# Editing a nanobody against a NepR domain protein

The target is an anti-sigma factor NepR domain-containing protein from Myxococcota.

Target sequence: MDQDPLDDVVRELLLERTQGLDGPRTAAFIDGWGSLMKLMRRVDLLMPAAPPEVLAALEAILRRIRQAQDRVLEDDD

Starting nanobody, numbered sequentially: QVQLQESGGGLVQAGGSLRLSCAASGRTKSILVMGWFRQAPGKEREFVAAIIRIPNKTYDADSVKGRFAISRDNAKNTVYLQMNSLKPEDTAVYYCAADDWGPSNMFGGGYDYWGQGTQVTVSS

Folding the sequences together gives this model.
Amino acid sequence: MDQDPLDDVVRELLLERTQGLDGPRTAAFIDGWGSLMKLMRRVDLLMPAAPPEVLAALEAILRRIRQAQDRVLEDDD
Amino acid sequence: QVQLQESGGGLVQAGGSLRLSCAASGRTKSILVMGWFRQAPGKEREFVAAIIRIPNKTYDADSVKGRFAISRDNAKNTVYLQMNSLKPEDTAVYYCAADDWGPSNMFGGGYDYWGQGTQVTVSS
């Protein structure tokens, strides 16, 4: 695969959507991003008795999002 | 996953300067936000300064504005806090914090990773 399509979505959210924001709005946006990602990691609260295949699928999704974020950060350094 | 180590604390007279360092190790490629907090005896931990990697922005608390400056050395995954014109009220344990996803509350301490702290004591 040439490129994960999530890279473009993550780049839009972290770089393009923040370019015109002032300092306080940038901080609020980053806090929102972090809050949602941390909530998504709490599948134990969302589905306390989730079957193992559901847990594995969610972990794979979160891993893909993390990898996209890592690539966006590396590309823009 | 990420380990933070502060250094540079110590005893200094009022009006003096110190530079704190926070070195990050481990999975440092993903760190999006780093910050400094401080806690004086009998008080709650308070925000001092933060730096976002992308977009590259810095923030500092009103109580230290114009006196403290946060900066980052991307090559070494190190954040600095330059503290000038120190006052006895700045006496505290200073903590480095970092977050790879973005903190849940950048100014309120919603970070996943914290250092052990370094003591800064400002004598009058």
């Amino acid at each position: 695969m040439d490129q994960d399509p999530l890279d473009d979505v993550v780049r839009e959210l972290l770089l393009e959507r923040t370019q015109g924001l002032d300092g306080p709005r940038t901080a609020a946006f980053i806090d929102g991003w972090g809050s949602l990602m941390k909530l998504m990691r709490r599948v134990d609260l969302l589905m306390p008795a989730a079957p193992p295949e559901v847990l594995a699928a969610l972990e794979a999704i979160l891993r893909r999002i993390r990898q996209a974020q890592d690539r966006v950060l590396e590309d823009d350094d | 996953q990420v380990q933070l180590q502060e250094s540079g604390g110590g005893l200094v007279q009022a009006g003096g300067s110190l530079r704190l360092s926070c070195a990050a190790s481990g999975r440092t490629k993903s760190i999006l936000v780093m910050g400094w907090f401080r806690q004086a005896p009998g008080k709650e931990r308070e925000f001092v300064a933060a730096i976002i990697r992308i977009p590259n922005k810095t923030y500092d608390a009103d109580s230290v504005k114009g006196r403290f400056a946060i900066s980052r050395d991307n090559a070494k995954n190190t954040v600095y806090l330059q503290m000038n014109s120190l006052k006895p009220e700045d006496t505290a344990v200073y903590y480095c914090a970092a977050d790879d996803w973005g903190p849940s509350n950048m100014f309120g301490g919603g970070y996943d990773y914290w250092g052990q702290g370094t003591q800064v004591t400002v004598s009058s």

All structures and outcomes here come from computation, not experiment.

## Round 1: L32I and D99W

This pair is predicted to bind far worse than the starting design, which remains the incumbent. In CDR1, L32 only grazes target I30 and L73, while D99 in CDR3 forms a salt bridge with target K38. Tryptophan cannot replace that charge, but the variant has no reliable pose, so neither edit can be singled out.

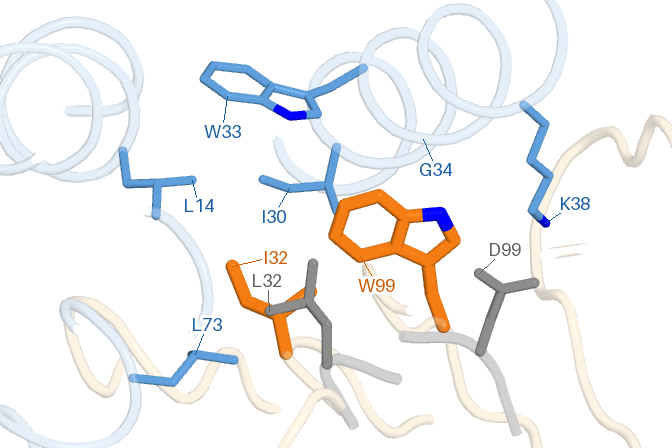
L32I and D99W near target I30, K38 and L73, with old side chains gray, new ones orange and target residues blue. These views use one predicted model apiece and draw its polar contacts as dashes; the text counts only contacts that most of the models share.

## Round 2: K29R and S30V

Predicted affinity rises with these CDR1 edits, and both carry forward. K29 hardly reaches the target, whereas arginine forms a salt bridge with target D70, though it lies against the similarly charged R66. Valine trades serine's hydrogen bond to D70 for packing against target L73 and E74. Either change could be responsible.

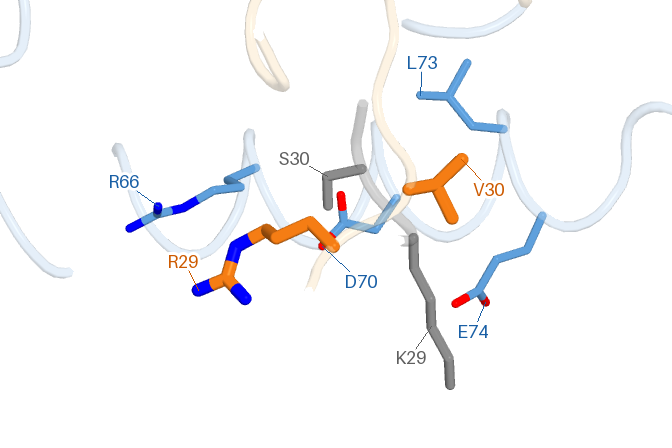
K29R and S30V with target R66, D70, L73 and E74.

## Round 3: I54Y and P55V

These CDR2 edits are predicted to be neutral, so the incumbent stays. Tyrosine keeps much of isoleucine's hydrophobic contact around target L14, L15 and L73, and adds hydrogen bonds to T18 and the L14 backbone. Valine, however, loses most of proline's contact with target T18 and T26, and binder R53 lets go of L73. Gains and losses may cancel.

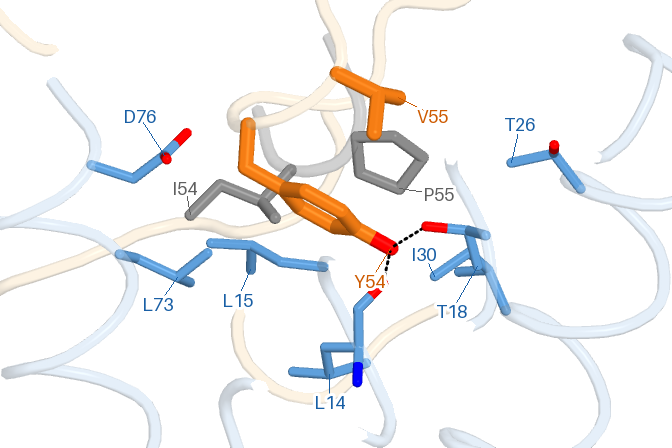
I54Y and P55V with target L14, L15, T18, T26 and L73.

## Round 4: D100N and P103R

This CDR3 variant is a much poorer predicted binder and is dropped. In the incumbent, D100's backbone hydrogen-bonds to target Q69, and P103 skims the helix around target G34 and K38. Removing a negative charge and adding a positive one may suit this basic region badly, though the variant's placement is too uncertain to tell.

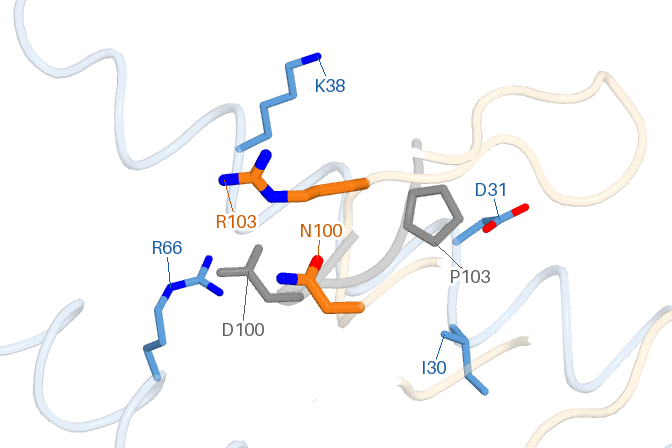
D100N and P103R with target I30, D31, K38 and R66.

## Round 5: L32T

Threonine here is expected to reduce affinity, so leucine stays. The binder gains a hydrogen bond to target Q69 but loses leucine's packing against target L73. A small polar side chain seems a poor exchange for that hydrophobic contact.

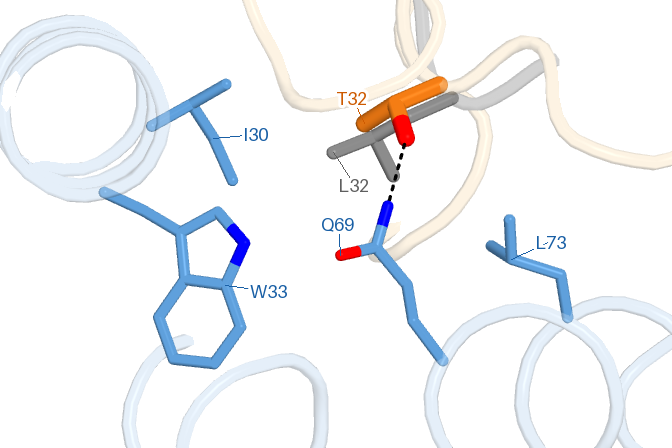
L32T with target I30, W33, Q69 and L73.

## Round 6: L32I and G102P

Predicted affinity falls sharply, and the incumbent holds. Binder L32 rests against target L73, and G102's backbone hydrogen-bonds to target K38. Proline restricts the backbone and could distort CDR3, but there is no trustworthy pose to separate its effect from isoleucine's.

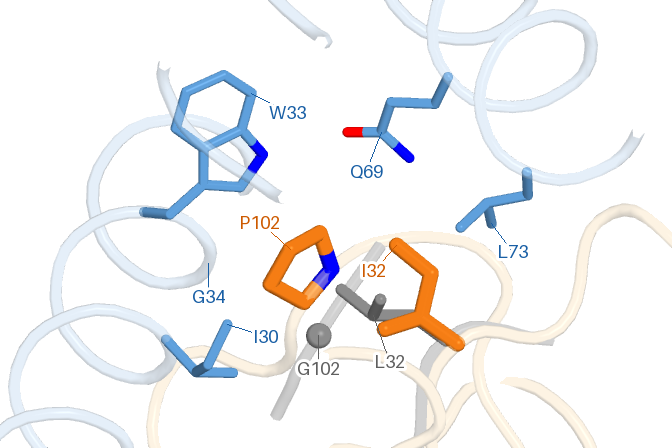
L32I and G102P with target I30, W33, G34 and L73.

## Round 7: L32R and G102Q

This pair is also predicted to be strongly deleterious and is discarded. Arginine puts a charge where leucine meets target L73, and glutamine adds bulk where glycine approaches target K38. Both are plausible problems, but the variant cannot be placed with confidence.

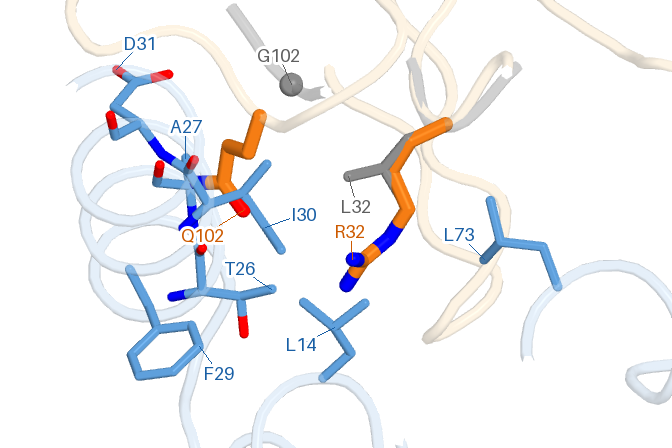
L32R and G102Q laid onto the incumbent's pose, with target L14, I30, D31 and L73.

## Round 8: M106R and F107Y

The variant is predicted to bind far worse and is set aside. In CDR3, M106 covers target A27 and I30 and makes a backbone hydrogen bond to D31, while F107 also leans on A27. No dependable pose emerges, perhaps because both replacements bring polar groups to a hydrophobic patch.

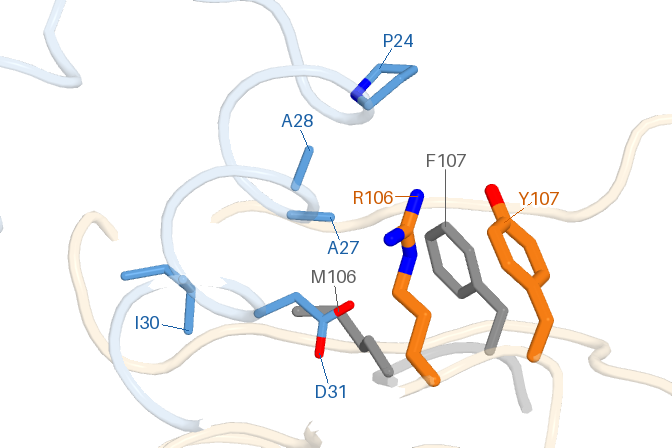
M106R and F107Y with target A27, I30 and D31.

## Round 9: R53P and I54M

These edits are expected to reduce affinity, leaving the incumbent in place. Proline gives up R53's packing and hydrogen bond with target L73. Methionine keeps target L15 and L73 but loses isoleucine's contacts with L14, V72 and D76. Binder P55 also slips off the target, suggesting a looser CDR2 overall.

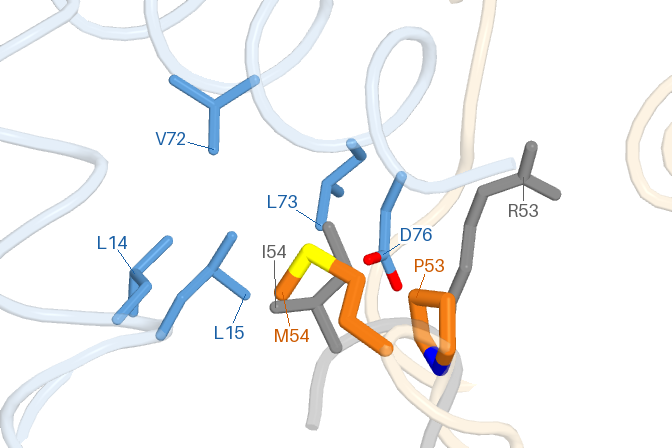
R53P and I54M with target L14, L15, V72, L73 and D76.

## Round 10: R53S and I54L

The result is a poorer predicted binder, and neither edit is kept. Leucine reproduces isoleucine's contacts, while the short serine scarcely reaches target L73. That makes the loss of R53 the likelier cause, although it is not tested alone.

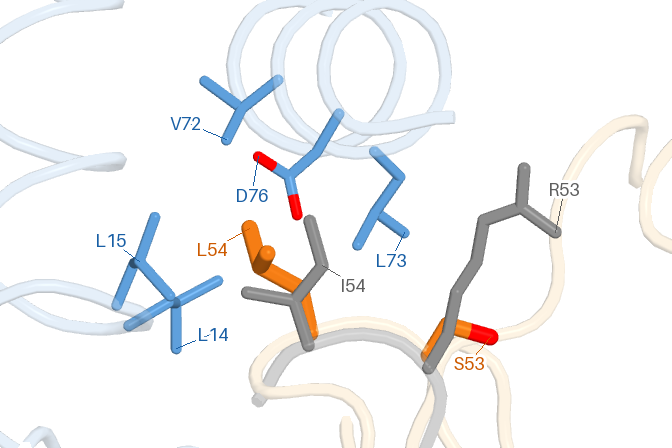
R53S and I54L with target L14, L15, V72, L73 and D76.

## Round 11: G102F and G110N

Predicted affinity drops steeply, so both CDR3 glycines stay. G102 hydrogen-bonds to target K38 through its backbone, G110 just brushes it, and the variant yields no credible pose. Proline, glutamine and phenylalanine at 102 all accompany large predicted losses, hinting that the loop needs glycine's small size or flexibility, though each comes with another edit.

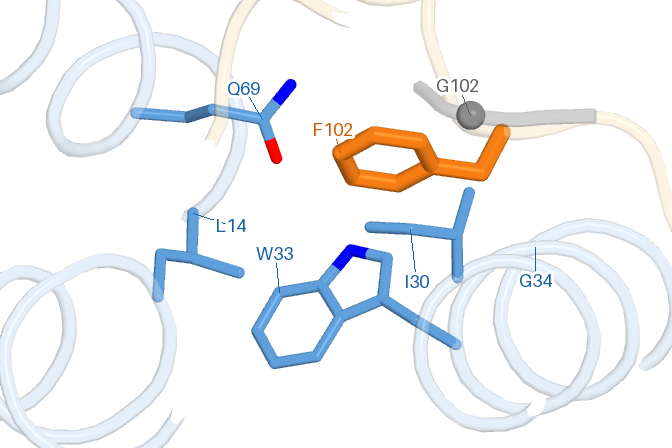
G102F with target L14, I30, W33, G34 and Q69.

## Round 12: L32F and W101M

This variant is predicted to bind better and becomes the incumbent. Phenylalanine keeps leucine's contact with target L73 and extends to L14 and I30. In CDR3, methionine retains tryptophan's packing against target M37, R41 and R66 and its backbone hydrogen bond to W33. It loses I65 but adds K38 and a backbone bond to Q69. Fuller hydrophobic coverage and a more flexible side chain could each contribute.

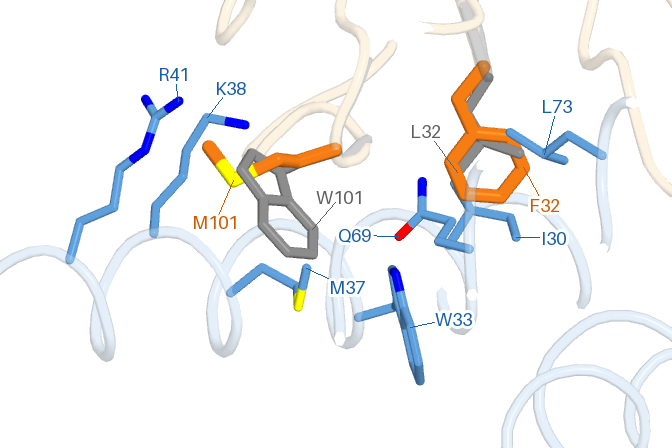
L32F and W101M with target I30, W33, M37, K38, Q69 and L73.

## Round 13: P55R

Arginine is predicted to be beneficial and joins the incumbent. Proline simply rests on target T18 and T26. Arginine hydrogen-bonds to the T18 side chain and the backbones of target L15 and T18, and lies along Q19, while its own backbone bonds to target D76. This polar network apparently outweighs binder I54's lost contacts with target V72 and L73, and R53's lost hydrogen bond.

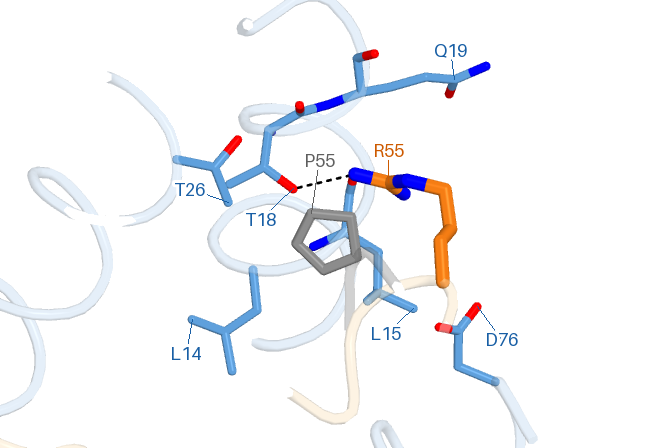
P55R with target L15, T18, Q19, T26 and D76.

## Round 14: N105S

Predicted affinity is essentially unchanged, and the edit is not adopted. Asparagine and serine both sit at the fringe of target D31, so this CDR3 side chain probably contributes little.

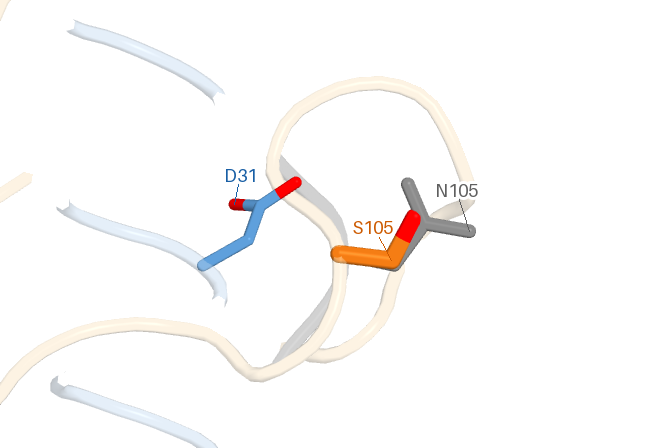
N105S beside target D31.

## Round 15: D99E and F107V

Together these are expected to reduce affinity greatly, and the incumbent stands. Glutamate preserves the salt bridge to target K38, but valine loses phenylalanine's contact with target A27. Binder Y59 also pulls away from target G23. The missing aromatic ring is the more obvious suspect, though the longer acid could also shift the loop.

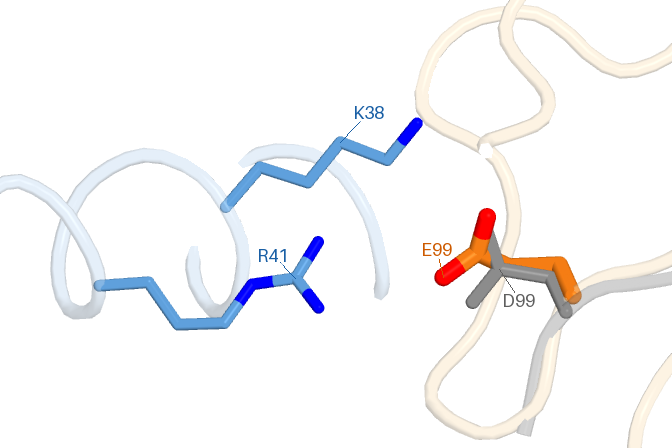
D99E with target K38 and R41.

## Round 16: Y59K

Lysine at this CDR2 position is predicted to bind worse, so tyrosine remains. Y59 lies against target G23 and A27 and hydrogen-bonds to their backbones, whereas lysine touches only P24. Those small residues leave the helix backbone accessible, which likely suits a flat ring bearing a hydroxyl.

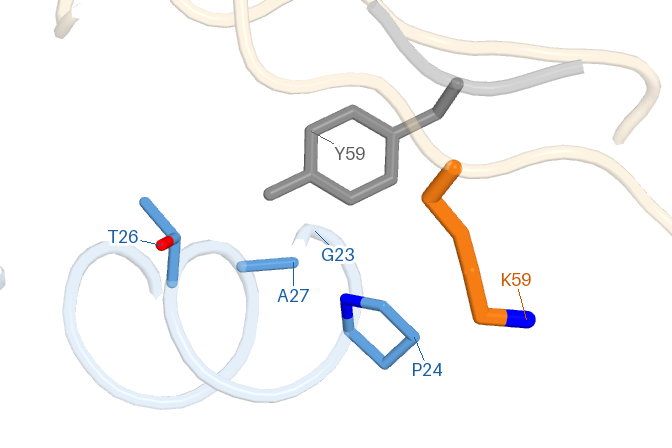
Y59K with target G23, P24, T26 and A27.

## Round 17: D99G

This edit is predicted to be deleterious and is not kept. The salt bridge to target K38 disappears, as do binder M101's backbone hydrogen bonds to target W33 and Q69. Aspartate may therefore both pair with a charge and help position CDR3.

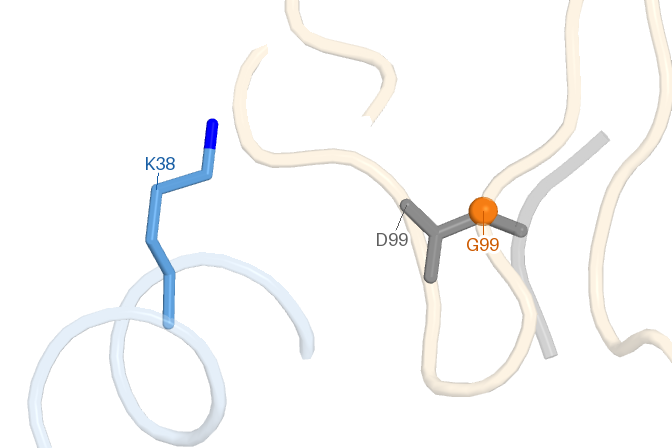
D99G beside target K38.

## What the predictions favor

The best design overall comes from round 13 and combines K29R, S30V, L32F, P55R and W101M. It is a far better predicted binder than the start, with a confidently modelled interface.

Final sequence: QVQLQESGGGLVQAGGSLRLSCAASGRTRVIFVMGWFRQAPGKEREFVAAIIRIRNKTYDADSVKGRFAISRDNAKNTVYLQMNSLKPEDTAVYYCAADDMGPSNMFGGGYDYWGQGTQVTVSS

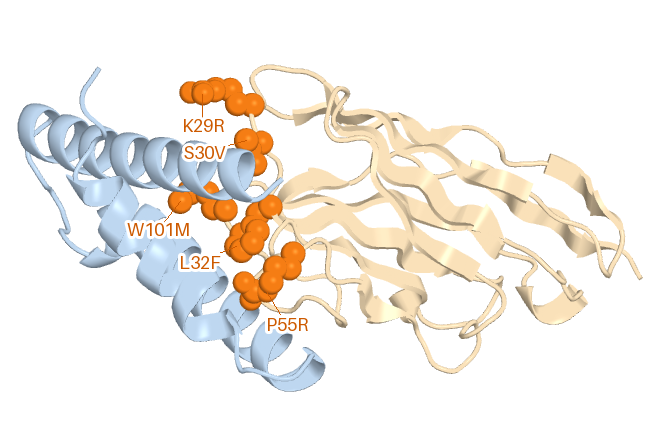
The final complex, with the target pale blue, the binder pale orange and the changed side chains as orange spheres.

Against target L14, L15, I30 and L73, the predictions favor hydrophobic side chains, supplied by binder V30, F32, I52 and I54. Binder M101 covers target M37, while M106 and F107 cover A27.

Around these patches, the models favor matched polar groups. Binder R55 hydrogen-bonds near target T18, Y59 meets the backbone at target G23 and A27, and R53 lies on target L73 and pairs with D77. Acids at binder positions 99, 100 and 112 complement target K38, R41 and R66. R29 makes no steady contact in the final model, so its value is uncertain.

The clearest things to avoid, each predicted to weaken binding on its own, are a small polar residue at binder position 32, lysine at 59 and removing the acidic side chain at 99. Paired edits also caution against shortening R53, replacing G102, and making 106 and 107 smaller or more polar.